Student: The target is the tRNA threonylcarbamoyladenosine biosynthesis protein TsaE, from Flavobacteriales: MKIKFQLNQLSKVATNVLKNIEKNIVLISGEMGAGKTTLIKEVLKGLNVVDNISSPTFSIINEYKTSNDDIIYHIDLYRIKNINEIEGIGLFEYLESGNSCFIEWGDIIEEIIDSDFNKFIISKENDSRIIKKIK

The starting minibinder is: MEDFEESAELAYAAIRVAREVLRGDSEEDLRRLKFALGKARVQLREMRAGEEDPDFDEEVTPEERAEYREIMEELSEVIEELEARLARER

Modelled complex:
Amino acid sequence: MKIKFQLNQLSKVATNVLKNIEKNIVLISGEMGAGKTTLIKEVLKGLNVVDNISSPTFSIINEYKTSNDDIIYHIDLYRIKNINEIEGIGLFEYLESGNSCFIEWGDIIEEIIDSDFNKFIISKENDSRIIKKIK
Amino acid sequence: MEDFEESAELAYAAIRVAREVLRGDSEEDLRRLKFALGKARVQLREMRAGEEDPDFDEEVTPEERAEYREIMEELSEVIEELEARLARER
Repeated sequence: MKIKFQLNQLSKVATNVLKNIEKNIVLISGEMGAGKTTLIKEVLKGLNVVDNISSPTFSIINEYKTSNDDIIYHIDLYRIKNINEIEGIGLFEYLESGNSCFIEWGDIIEEIIDSDFNKFIISKENDSRIIKKIK
Repeated sequence: MEDFEESAELAYAAIRVAREVLRGDSEEDLRRLKFALGKARVQLREMRAGEEDPDFDEEVTPEERAEYREIMEELSEVIEELEARLARER
């Protein structure tokens, strides 16, 4: 999957991302301001999340329920400074839960995740964006 | 990046963590080395993108610009050391 898009098309991009997810762990990588958080929020809407959707930038992990009572985690690792913080928040328990995990800045832990995952990268190109599925 | 102080804080933390891990005998703690490398790479990538922003020269002082460059050099150094250390552990 490779899509060139503008930020106002993220809901359509989210639909395509959902069709290309094969694993419960999903890494969304890209520069600050690339659209990662907004994309994930649109994906959560597409999964029928019934909770209010907010950014996990400071909370690190937000938990949501869907209309079918499935549990989904939205995780942002940008502010994590050391591995002890990863262990302290119990991140590996969330990753091993079997529930869907959408992770911003997952590059930080990519080499220490034991489970299979999907990875999407958003890059900036002039006034547009490109999203690619890497795994 | 829009906030020089936040960028610098996160980058200094990545550098400090990398140097702590590099000082130890971390053969038994490859996870710490890999985390430090991943964090340093992310911070260097973000700082390079910020420097390429057309508004960068308007948003930072000459002193902050000099510090920005020094931080990126330190990040590059610890990345090289971490990569070399991880290559030896294989």

Tutor: All structures and effects on binding here are computed predictions, not measurements.

Student: Does E9T, in the binder's first helix, weaken or strengthen its grip?

Tutor: It weakens the predicted grip. E9 forms a salt bridge with target K81, which the short, neutral threonine presumably cannot replace, and the variant has no reliable pose.

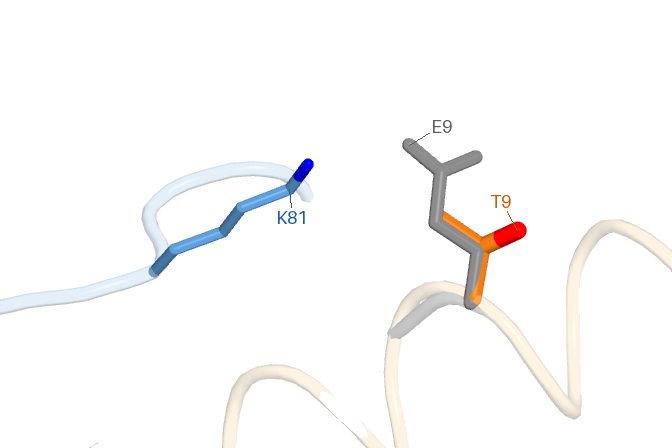
E9T on the starting pose near K81, with the old side chain gray, the new one orange and target residues blue. Dashes in these pictures mark polar contacts in a single prediction; the discussion ignores those that don't recur across predictions.

Student: Does K39R, in the second helix, weaken the interaction?

Tutor: No, the modelled interaction tightens, making this the parent sequence for further edits. Like lysine, arginine hydrogen-bonds to the backbone of target Y78 and I80 and rests against I108. Its extra donors may suit those backbone carbonyls better. Binder V17 also gains contact with target N82.

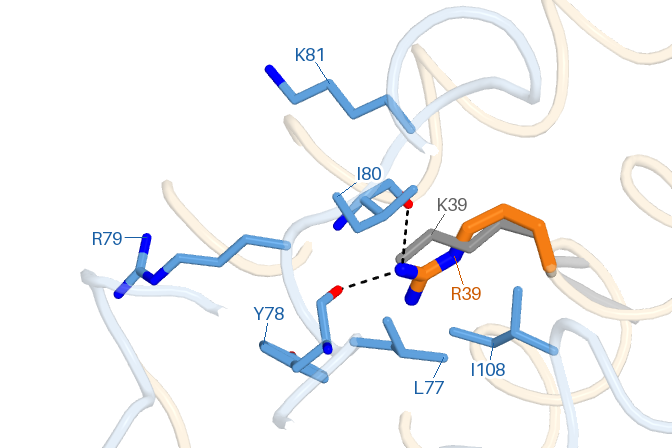
K39R with target L77 through K81 and I108.

Student: Does the design with V42E and E46S, further along that helix, show enhanced affinity over the parent sequence?

Tutor: No, predicted affinity is greatly diminished, and the binder's placement becomes uncertain. V42 sits against target W105, D107 and I108, while E46 touches target E31 and W105 and hydrogen-bonds to the M32 backbone. Adding an acid near D107 could hurt, as could shortening residue 46.

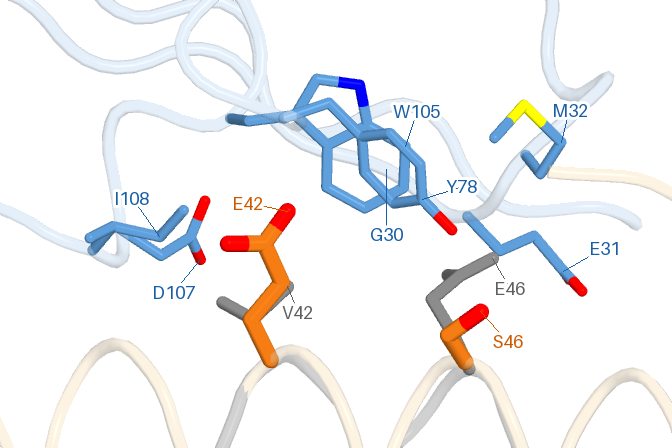
V42E and E46S on the parent pose, near target M32, W105 and D107.

Student: I'm worried K34N with F35W might wreck binding. Should I be?

Tutor: Yes, binding is predicted to worsen sharply, with no dependable pose. In the second helix, F35 nestles among target I80 through I83, I86, I108 and I109, and K34 meets target E111 and I112. Tryptophan may overfill that isoleucine-rich pocket, though K34N could share the blame.

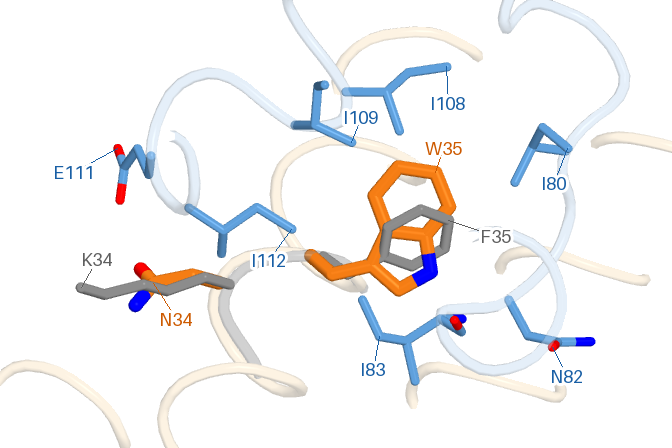
K34N and F35W on the parent pose, near target I83, I108 and E111.

Student: Do S7V and A49F, one in each of those helices, weaken or strengthen the grip?

Tutor: They strengthen it in the prediction, and both are kept. A49 only grazes target E31, whereas the larger phenylalanine lies against it. Binder position 7 has no consistent target contact before or after, but its contribution cannot be separated out.

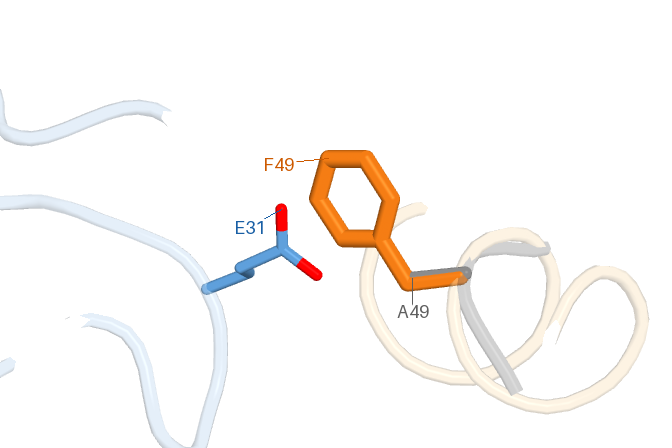
A49F beside target E31.

Student: Do R45I and F49Y, both in the second helix, weaken the interaction?

Tutor: Yes, the modelled interaction weakens greatly, and no trustworthy pose emerges. Isoleucine cannot make R45's salt bridge to target D107, and tyrosine adds a hydroxyl to the ring beside target E31. This design alone cannot tell us which matters.

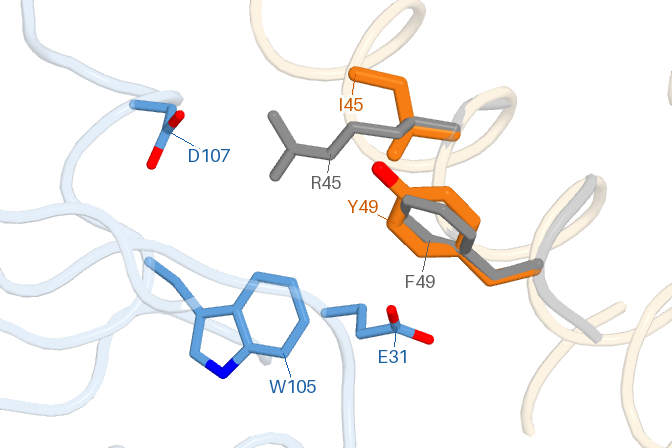
R45I and F49Y on the parent pose, near target E31, W105 and D107.

Student: Does the V7R and R31M design show enhanced affinity over the parent sequence?

Tutor: No, computed affinity falls steeply, leaving the pose uncertain. R31, in the second helix, touches target F92 and I112 and forms a salt bridge with D114. Methionine lacks that charge, while arginine at position 7, off the interface, might disturb the binder itself.

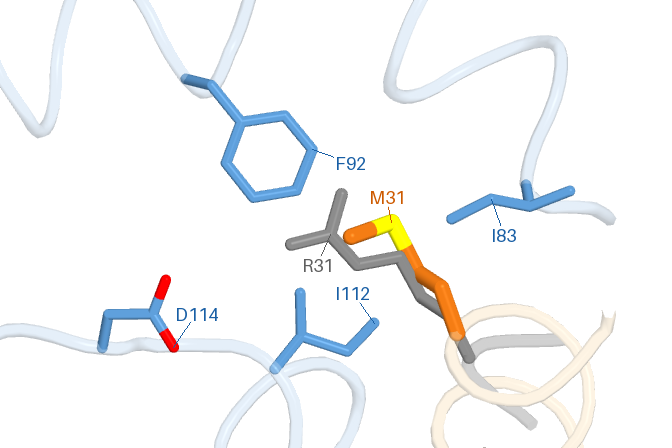
R31M with target I83, F92, I112 and D114.

Student: Should I worry that L10R with F49V might wreck binding?

Tutor: Yes, expect much worse binding, with no clear placement. L10, in the first helix, leans on target Y78 and K81, so arginine would put a positive charge near another. Valine also offers target E31 less surface than phenylalanine does. Either could contribute.

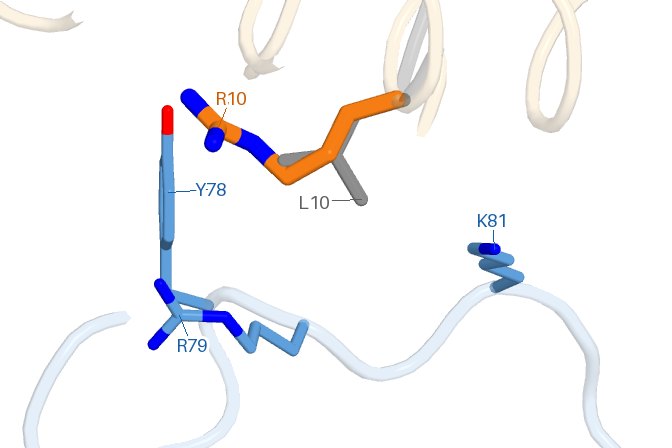
L10R on the parent pose, near target Y78, R79 and K81.

Student: Do V17N in the first helix and R32F in the second weaken or strengthen the grip?

Tutor: They strengthen the predicted grip, and both join the parent sequence. V17 only brushes target K81 and N82, whereas N17 settles against N82. F32 keeps arginine's contact with target I83, plausibly a better hydrophobic match. The pair wins despite losing R32's hydrogen bond to target N84 and R31's salt bridge to target D114, so neither looks essential.

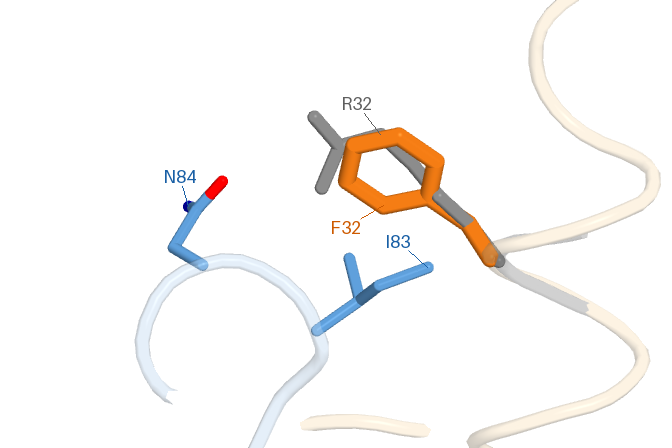
R32F with target I83 and N84.

Student: Do L10Q and R45I weaken the interaction?

Tutor: Yes, severely in the prediction, which cannot place the binder with confidence. Glutamine makes the contact with target Y78 more polar, and isoleucine removes the charge facing target D107. Their effects are confounded here.

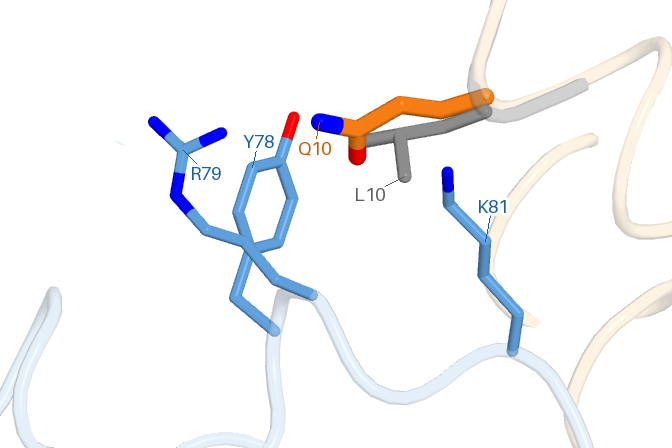
L10Q on the parent pose, near target Y78, R79 and K81.

Student: Does the L10W and V42T design show enhanced affinity?

Tutor: No, predicted affinity is much diminished. W10 reaches target R79 and K81 as well as Y78, while T42 keeps target W105 and I108 but loses D107. Those contacts hardly explain so large a drop. Tryptophan's bulk or threonine's hydroxyl on a hydrophobic patch might.

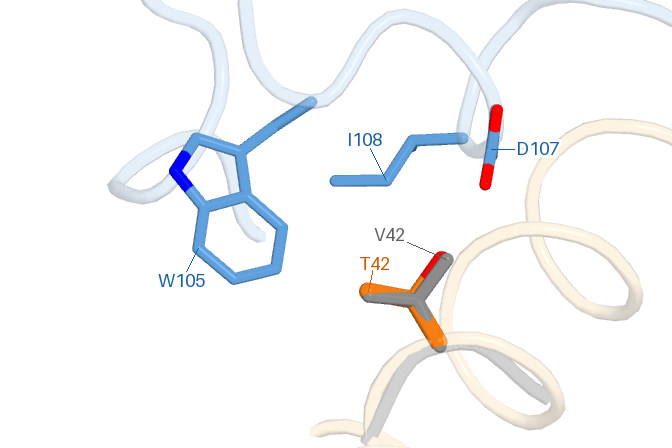
V42T with target W105, D107 and I108.

Student: I'm worried F49Y alone might wreck binding. Should I be?

Tutor: No, it seems to leave predicted binding alone, and the parent sequence keeps F49. Both rings lie against target E31. That points to R45I, alone or in combination, as the trouble when these two edits are paired.

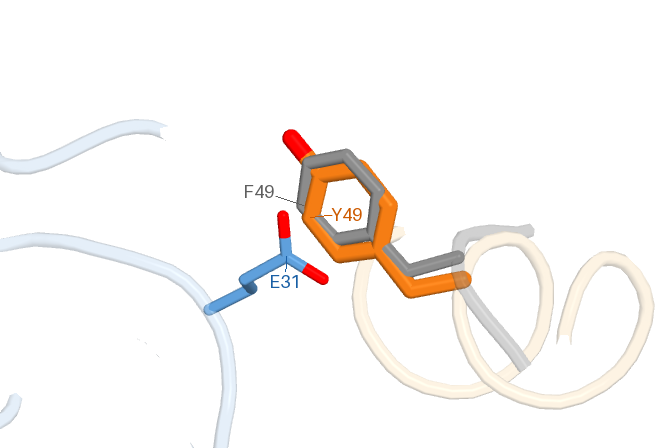
F49Y beside target E31.

Student: Does R45Q weaken or strengthen the grip?

Tutor: Neither, the modelled grip is essentially unchanged, and R45 stays. Glutamine gives up the salt bridge to target D107 and makes no lasting contact, so losing that bridge cannot by itself explain the R45I designs. Perhaps beta-branched isoleucine suits this helical position poorly.

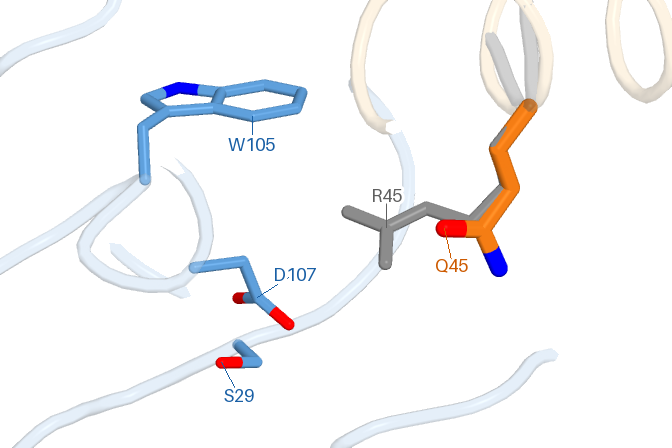
R45Q with target S29, W105 and D107.

Student: Do L10Q and A13N, both in the first helix, weaken the interaction?

Tutor: Yes, it is predicted to be far weaker, with no reliable pose. L10 rests on target Y78 and A13 on target K81. Polar amides may suit these close contacts poorly, though neither edit is isolated.

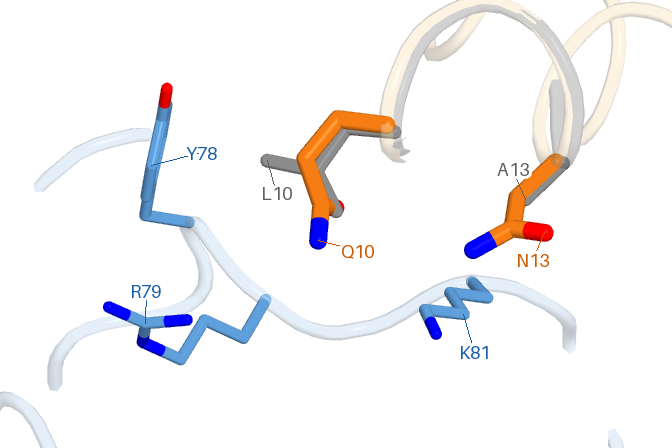
L10Q and A13N on the parent pose, near target Y78, R79 and K81.

Student: Does Q43M, in the second helix, enhance affinity over the parent sequence?

Tutor: No, computed affinity is comparable, so Q43 stays. Glutamine has no consistent target contact, and methionine only skims target Y78, apparently too lightly to matter.

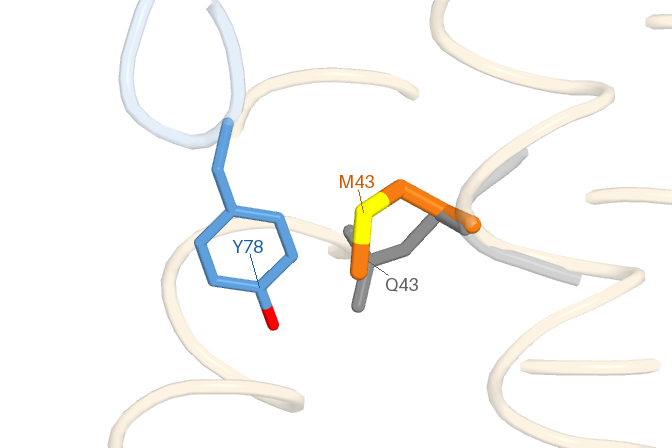
Q43M beside target Y78.

Student: Should I worry about A13S with F35L?

Tutor: Yes, binding is predicted to worsen greatly, and the pose becomes uncertain. Leucine may underfill the target's isoleucine pocket, while serine adds a hydroxyl where A13 meets target K81. Either could be responsible.

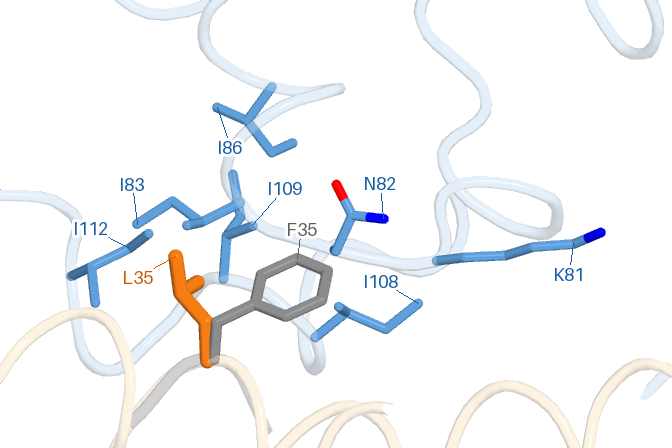
F35L on the parent pose, among target I83, I86, I108 and I109.

Student: Which design comes out best?

Tutor: The one carrying S7V, V17N, R32F, K39R and A49F, which has a confident modelled interface and is predicted to bind far better than the start: MEDFEEVAELAYAAIRNAREVLRGDSEEDLRFLKFALGRARVQLREMRFGEEDPDFDEEVTPEERAEYREIMEELSEVIEELEARLARER

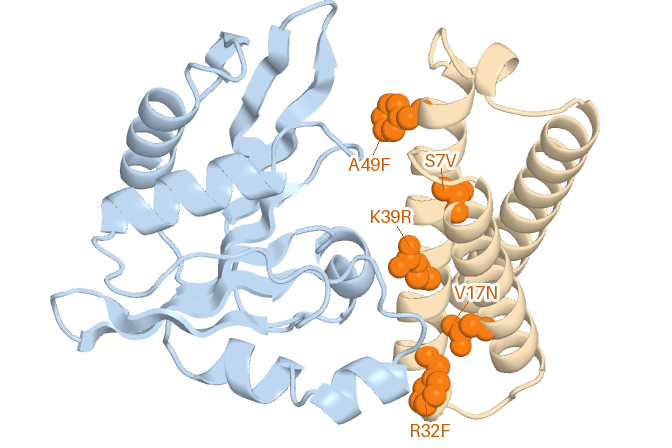
The final complex, target pale blue and binder pale orange, with side chains changed from the start as orange spheres.

Student: So what does this target want from a binder?

Tutor: The predictions favor a second helix with F35 in the target's isoleucine pocket, arginine at 39 bonding to the backbone of target Y78 and I80, nonpolar V42 against target W105 and I108, and E46 reaching the target's M32 backbone. In the first helix, they favor keeping E9, with leucine at 10 against target Y78 and small A13 against target K81.

Around that core, they favor asparagine at 17 by target N82, phenylalanine at 32 on target I83, and an aromatic ring at 49 on target E31. Binder position 43 tolerates methionine, and 45 tolerates glutamine.

They disfavor threonine at 9, resizing F35, polar residues at 10, 13 or 42, extra bulk at 10, and isoleucine at 45. Apart from E9T and K39R, every gain or loss comes from paired edits, so those individual preferences remain inferences.